Variants of an antibody Fv against a Paenibacillus DUF4250 family protein

Target, a DUF4250 family protein from Paenibacillus: MYHQLKKLAADERAKVLNTELRKDEFQILEYLADHLQTDESEIREDMAKHGWYYIIELNRFVKVEAEQASL

Starting Fv, with VH and VL each numbered sequentially: VH: QVQLVQSGAEVKKPGSSVKVSCKASGGTFIQNVISWVRQAPGQGLEYLGYIIVVLDYTNYNEKFKGRVTITADKSTSTAYMELSSLRSEDTAVYYCARYNGESPGGDNLMDVWGQGTMVTVSS VL: DVVMTQSPLSLPVTLGQPASISCRSSQSLLRRNRRTYLNWFQQRPGQSPRRLIYKISNLASGVPDRFSGSGSGTDFTLKISRVEAEDVGVYYCMQLSQGTYTFGQGTKLEIK

All structures are modelled and all binding effects are predicted from them, not measured.

Mutant 1. The predicted effect of VH I30V + Y50F + G105D on binding is detrimental. The shorter valine keeps target Q68 and A69 but loses V64. Phenylalanine still lies against target E57, and aspartate only grazes target R44. Reduced hydrophobic contact may contribute, but the edits cannot be separated.

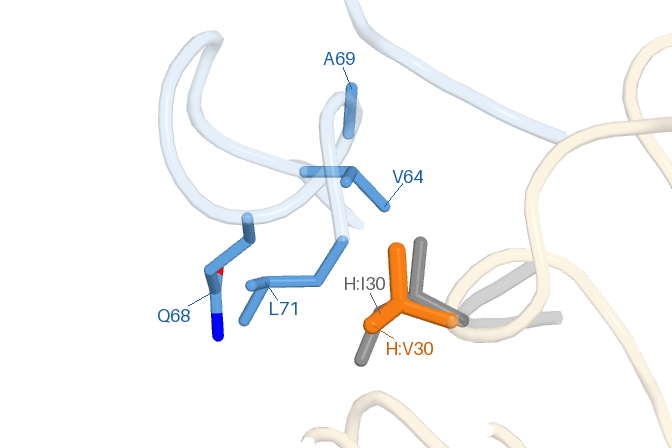
VH I30V with target V64, Q68, A69 and L71, showing the old side chain in gray, the new in orange and the target residues in blue. Dashes in these pictures mark polar contacts in a single prediction; the discussion ignores those that don't recur across predictions.

Mutant 2. The predicted binding outlook for VH T28V is negative. Threonine rests on target A69, whereas the similarly sized, nonpolar valine finds no consistent partner. VH I30 also loses target V64, and VL R31 loses its salt bridge to target D24.

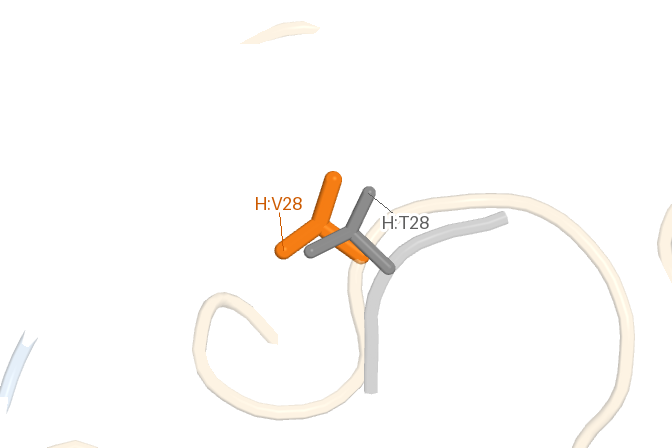
VH T28V, with the old binder overlaid on the new pose and no target residue near enough to draw.

Mutant 3. With VH Y50K, the complex is expected to be far less stable. Tyrosine lies against target E57, while the mutant cannot be placed reliably on the target. The site probably needs the ring's packing more than a complementary charge.

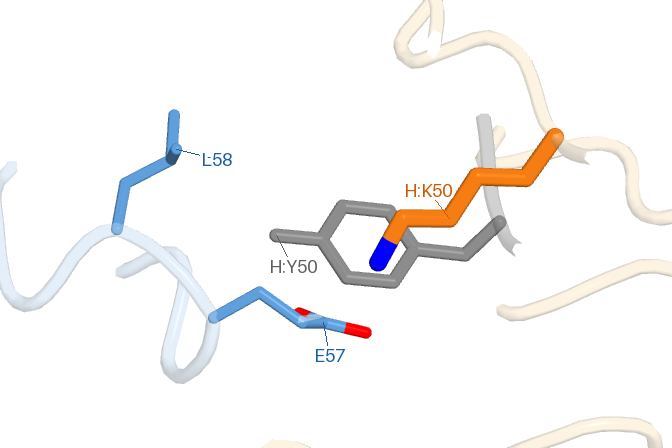
VH Y50K with target E57 and L58.

Mutant 4. The computed verdict on VH L55F + G106D is much weaker binding. Beforehand, leucine contacts target V62 and the glycine backbone hydrogen-bonds to target R44. Afterward, the binding mode is uncertain. Crowding by the ring or lost backbone flexibility could be responsible.

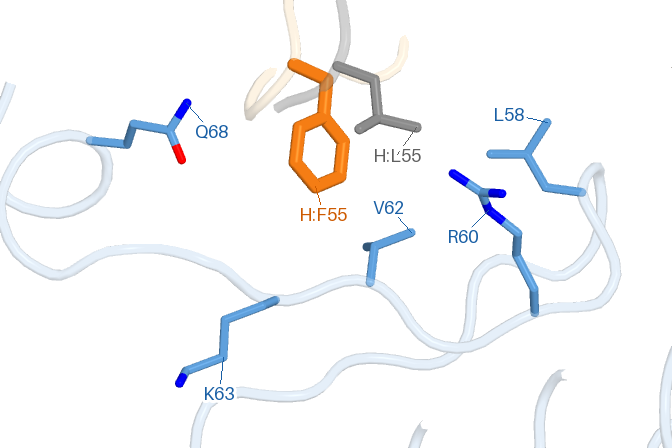
VH L55F with target L58, R60, V62, K63 and Q68.

Mutant 5. The modelled effect of VH Y99N + VL R34G on binding is strongly detrimental. The edits remove a ring that covers target I56 and an arginine that meets target Y31 through packing and a backbone hydrogen bond. The new complex is too uncertain to assign contacts.

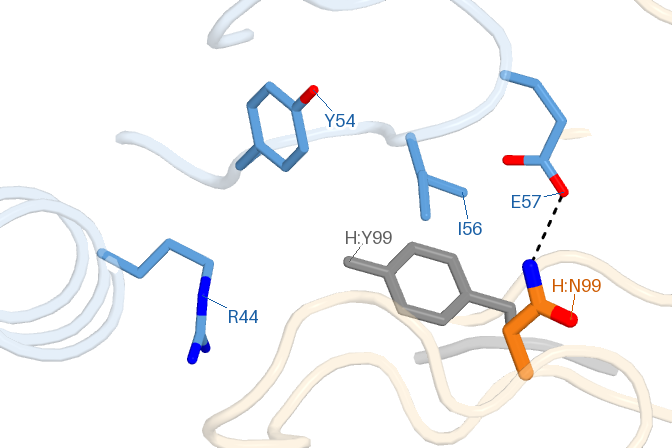
VH Y99N with target R44, Y54, I56 and E57.

Mutant 6. For VL K55A, the predicted binding outlook is negative. Lysine forms salt bridges with target E30 and E40, which alanine cannot do, and no dependable pose emerges. Positive charge near this acidic pair appears useful.

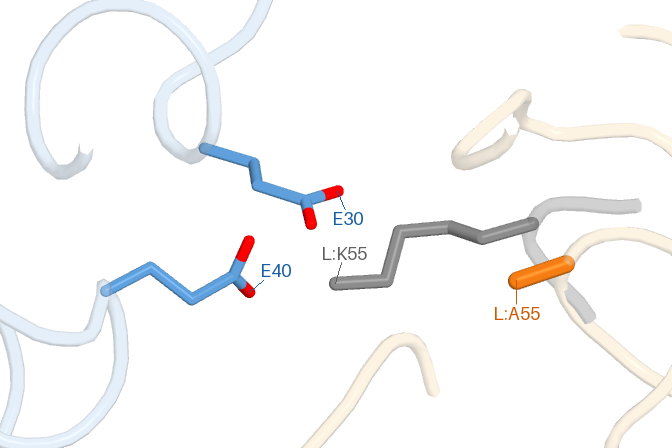
VL K55A with target E30 and E40.

Mutant 7. If the binder acquires VH I52L + VL R31Q, the complex is predicted to be far less stable. Isoleucine fits against target I55 and L58, and arginine pairs with target D24. The mutant's placement is unresolved, and either altered branching or lost charge could matter.

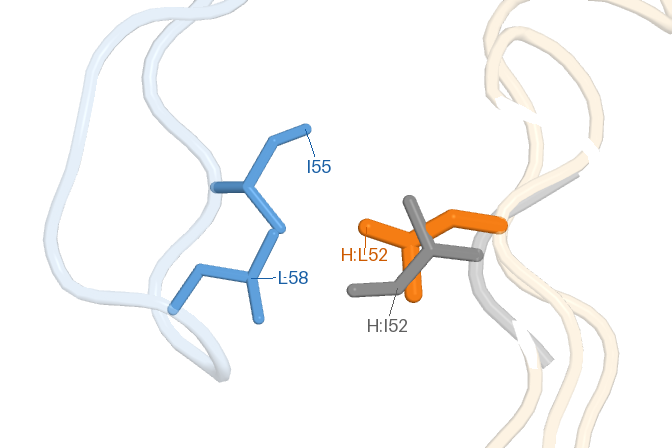
VH I52L with target I55 and L58.

Mutant 8. The computed verdict on VL R34G alone is greatly worsened binding. Glycine has no side chain to replace the arginine's packing on target Y31 and may loosen CDR-L1, although the model is too uncertain to show this. The edit could by itself account for mutant 5, leaving the cost of VH Y99N unknown.

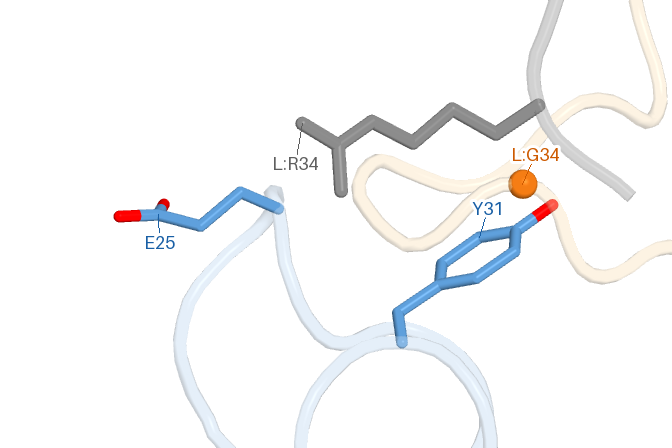
VL R34G overlaid on the earlier design's pose, with target E25 and Y31.

Mutant 9. The predicted effect of VH Q31F + VH V54P + VL R31K on binding is favorable. Phenylalanine gives up glutamine's hydrogen bond to target Y53 but packs against both Y53 and V64, and proline retains valine's contact with target V64. Lysine loses the bridge to target D24, and VL R35 releases target E30 and Y31. Better nonpolar packing may outweigh these losses, though no edit is isolated. All three carry forward in the new running best.

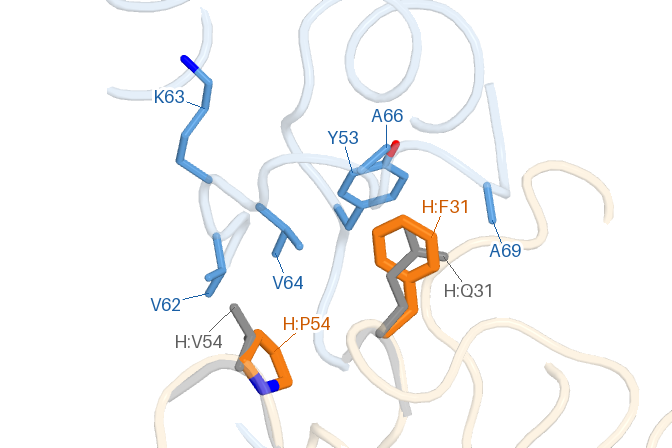
VH Q31F + V54P with target Y53, V62, K63, V64, A66 and A69.

Mutant 10. VH P104E + VL N33Y has a negative predicted binding outlook. Tyrosine engages target Q27 and Y31 more than asparagine does, but glutamate loses most of proline's contact with target E45. VH D107 also approaches target E40. Repulsion between acids may outweigh the gains, which include hydrogen bonds from VH Y99 to target I56 and E57.

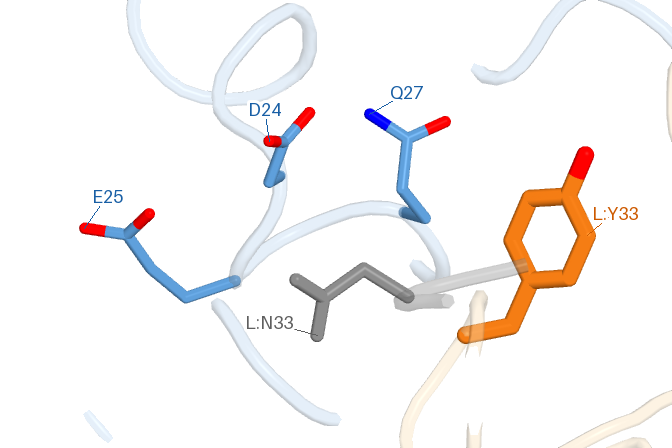
VL N33Y with target D24, E25 and Q27.

Mutant 11. With VL R35S + Y37F, the complex is expected to be less stable. In the running best, arginine hydrogen-bonds to the backbone of target I56 and E57 and lies along L58 and N59, whereas serine only brushes target I28. Phenylalanine preserves tyrosine's contacts with target I28 and I56, so the arginine's loss is the likelier, though unproven, cause.

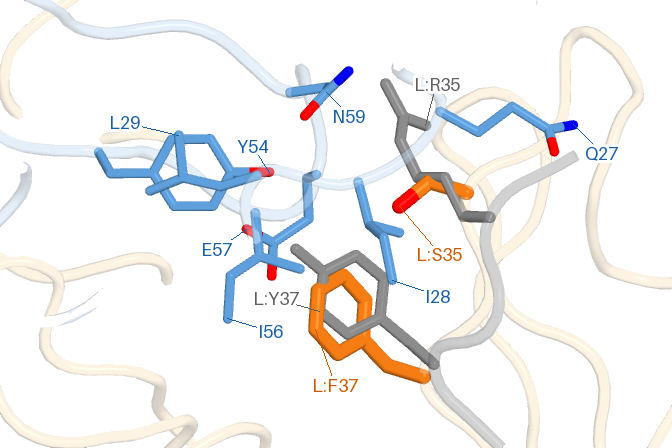
VL R35S + Y37F with target Q27, I28, L29, Y54, I56, E57 and N59.

Mutant 12. The computed verdict on VH G101F + VL T36S is greatly improved binding. Where glycine scarcely reaches the target, phenylalanine lies on its strand residues Y53 and I55. Serine, like threonine, stays peripheral, and VL R35 regains a backbone hydrogen bond to target Y31. Covering the hydrophobic strand plausibly explains the gain, although neither edit is tested alone. Both join the running best.

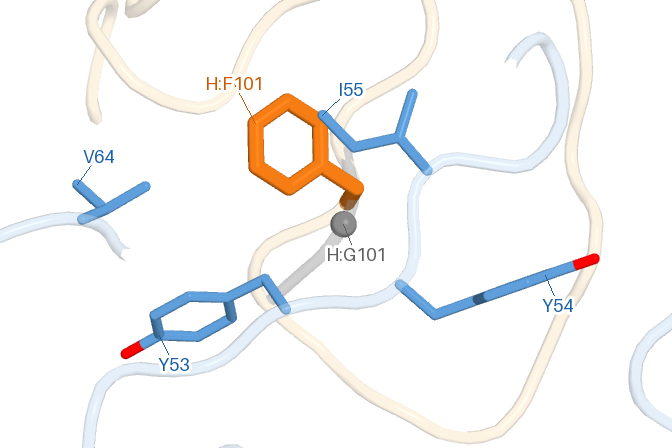
VH G101F with target Y53, Y54, I55 and V64.

Mutant 13. The modelled effect of VH G106Q on binding is about neutral. Glycine now only skims target R44, and glutamine does no more. The edit is not kept.

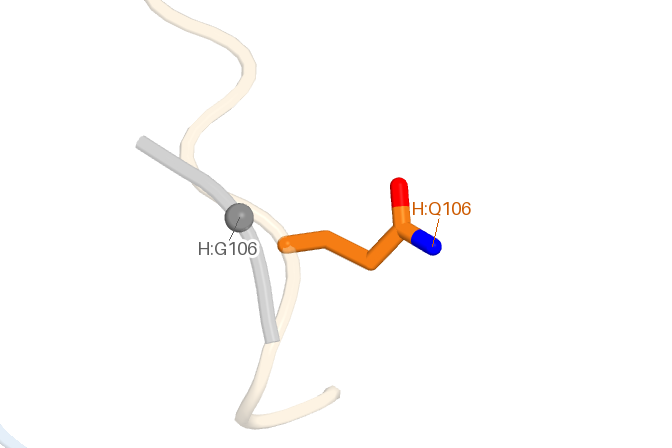
VH G106Q, with no target residue near enough to draw.

Mutant 14. The predicted binding outlook for VL N33R is neutral. Arginine turns asparagine's glancing contact with target Y31 into closer packing, and the contacts do not explain why this brings no benefit. The running best stands.

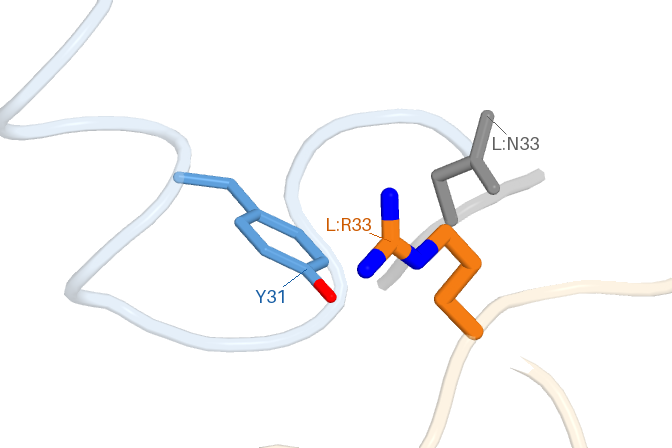
VL N33R with target Y31.

Mutant 15. With VH T28P + VL L30I, the complex is expected to be about as stable as before. Proline trades a faint contact with target A69 for one with L71, and isoleucine drops leucine's marginal contact with target Y31. Little seems at stake in either place, and neither edit is retained.

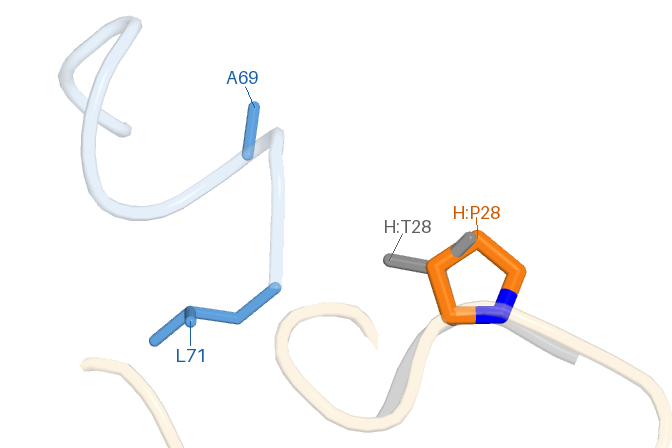
VH T28P with target A69 and L71.

Mutant 16. The computed verdict on VH E102A is improved binding. Glutamate hardly meets target Y53, whereas alanine sits against it. VH F101 extends to target V64, and hydrogen bonds link VH Y99 to target E57 and VL R32 to target Y31, although packing on target R44 and A69 and between VH V33 and target E57 recedes. A small, uncharged residue probably lets CDR-H3 settle onto the strand. The edit enters the running best.

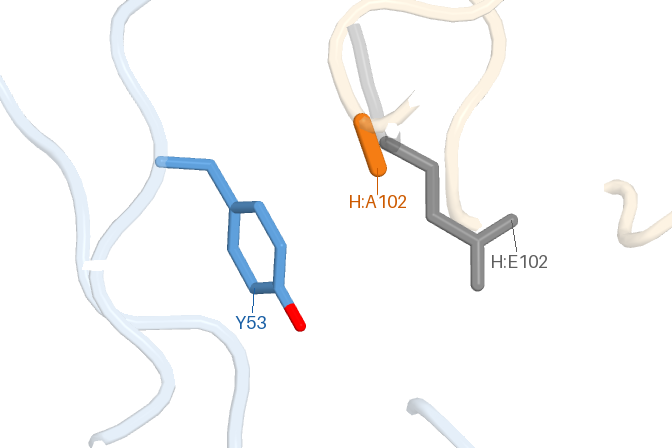
VH E102A with target Y53.

Mutant 17. The predicted effect of VH F31H + A102F + G106H on binding is detrimental. The more polar VH H31 loses phenylalanine's contacts with target Y53, V64 and A69. VH F102 still meets target Y53, and VH H106 remains marginal. VL K55 regains its salt bridges while VL R35 loses target E40. Lost packing at VH 31 is a plausible cause, but added bulk at VH 102 may contribute.

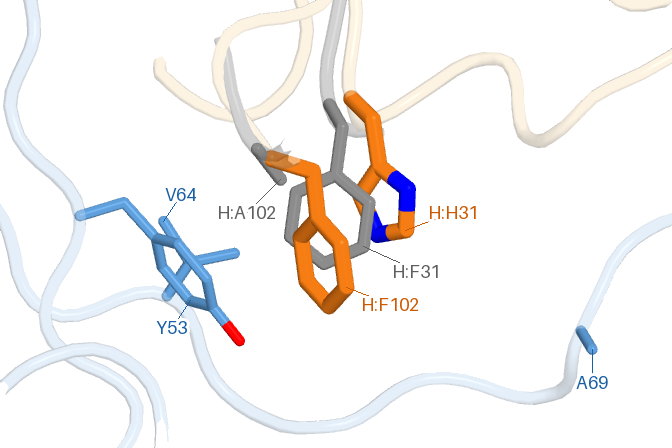
VH F31H + A102F with target Y53, V64 and A69.

Mutant 18. For VH Y57W + VL L30V + VL R35E, the predicted binding outlook is neutral. Tryptophan keeps target L58 and adds R60. Valine loses leucine's packing on target Q27, I28 and Y31, and glutamate forfeits arginine's bridges to target E30 and E40. The contacts do not explain why such losses cost so little. The edits are not kept.

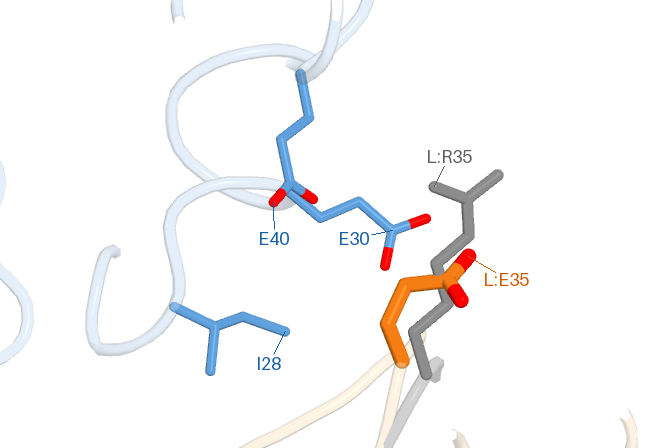
VL R35E with target I28, E30 and E40.

The overall best is mutant 16, which carries VH Q31F + V54P + G101F + E102A and VL R31K + T36S and is predicted to bind far better than the start.

Its sequence: VH: QVQLVQSGAEVKKPGSSVKVSCKASGGTFIFNVISWVRQAPGQGLEYLGYIIVPLDYTNYNEKFKGRVTITADKSTSTAYMELSSLRSEDTAVYYCARYNFASPGGDNLMDVWGQGTMVTVSS VL: DVVMTQSPLSLPVTLGQPASISCRSSQSLLKRNRRSYLNWFQQRPGQSPRRLIYKISNLASGVPDRFSGSGSGTDFTLKISRVEAEDVGVYYCMQLSQGTYTFGQGTKLEIK

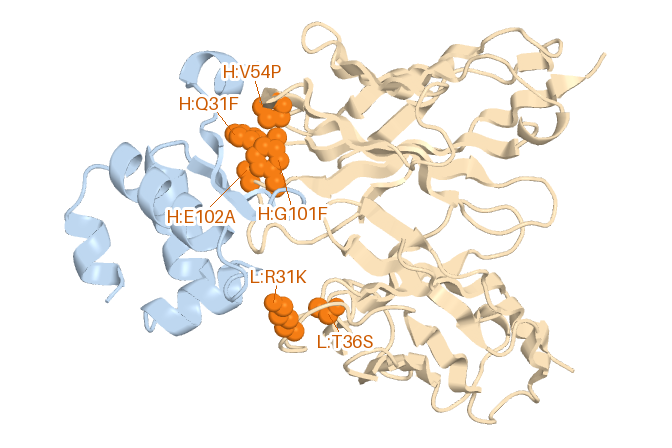
The final complex, with the target pale blue, the binder pale orange and side chains that differ from the start as orange spheres.

The predictions favor nonpolar cover over target Y53, I55, L58, V62 and V64. This comes from phenylalanines at VH 31 and 101, a small uncharged residue at VH 102, aliphatic side chains at VH 30, 52, 54 and 55, and a ring at VH 57. Around target I56 and E57, the preferred design keeps tyrosines at VH 50, VH 99, VL 37 and VL 101, with leucines at VH 109 and VL 96.

Toward target E30, D34 and E40, the predictions favor basic residues, especially VL R34 and, in the starting design, VL K55. The evidence for VL R35 is mixed, since its partners shift and one mutant tolerates charge reversal there. They disfavor lysine at VH 50, glycine at VL 34, alanine at VL 55 and valine at VH 28. Acidic residues at VH 104 to 106 also accompany weaker predicted binding, though always alongside other edits.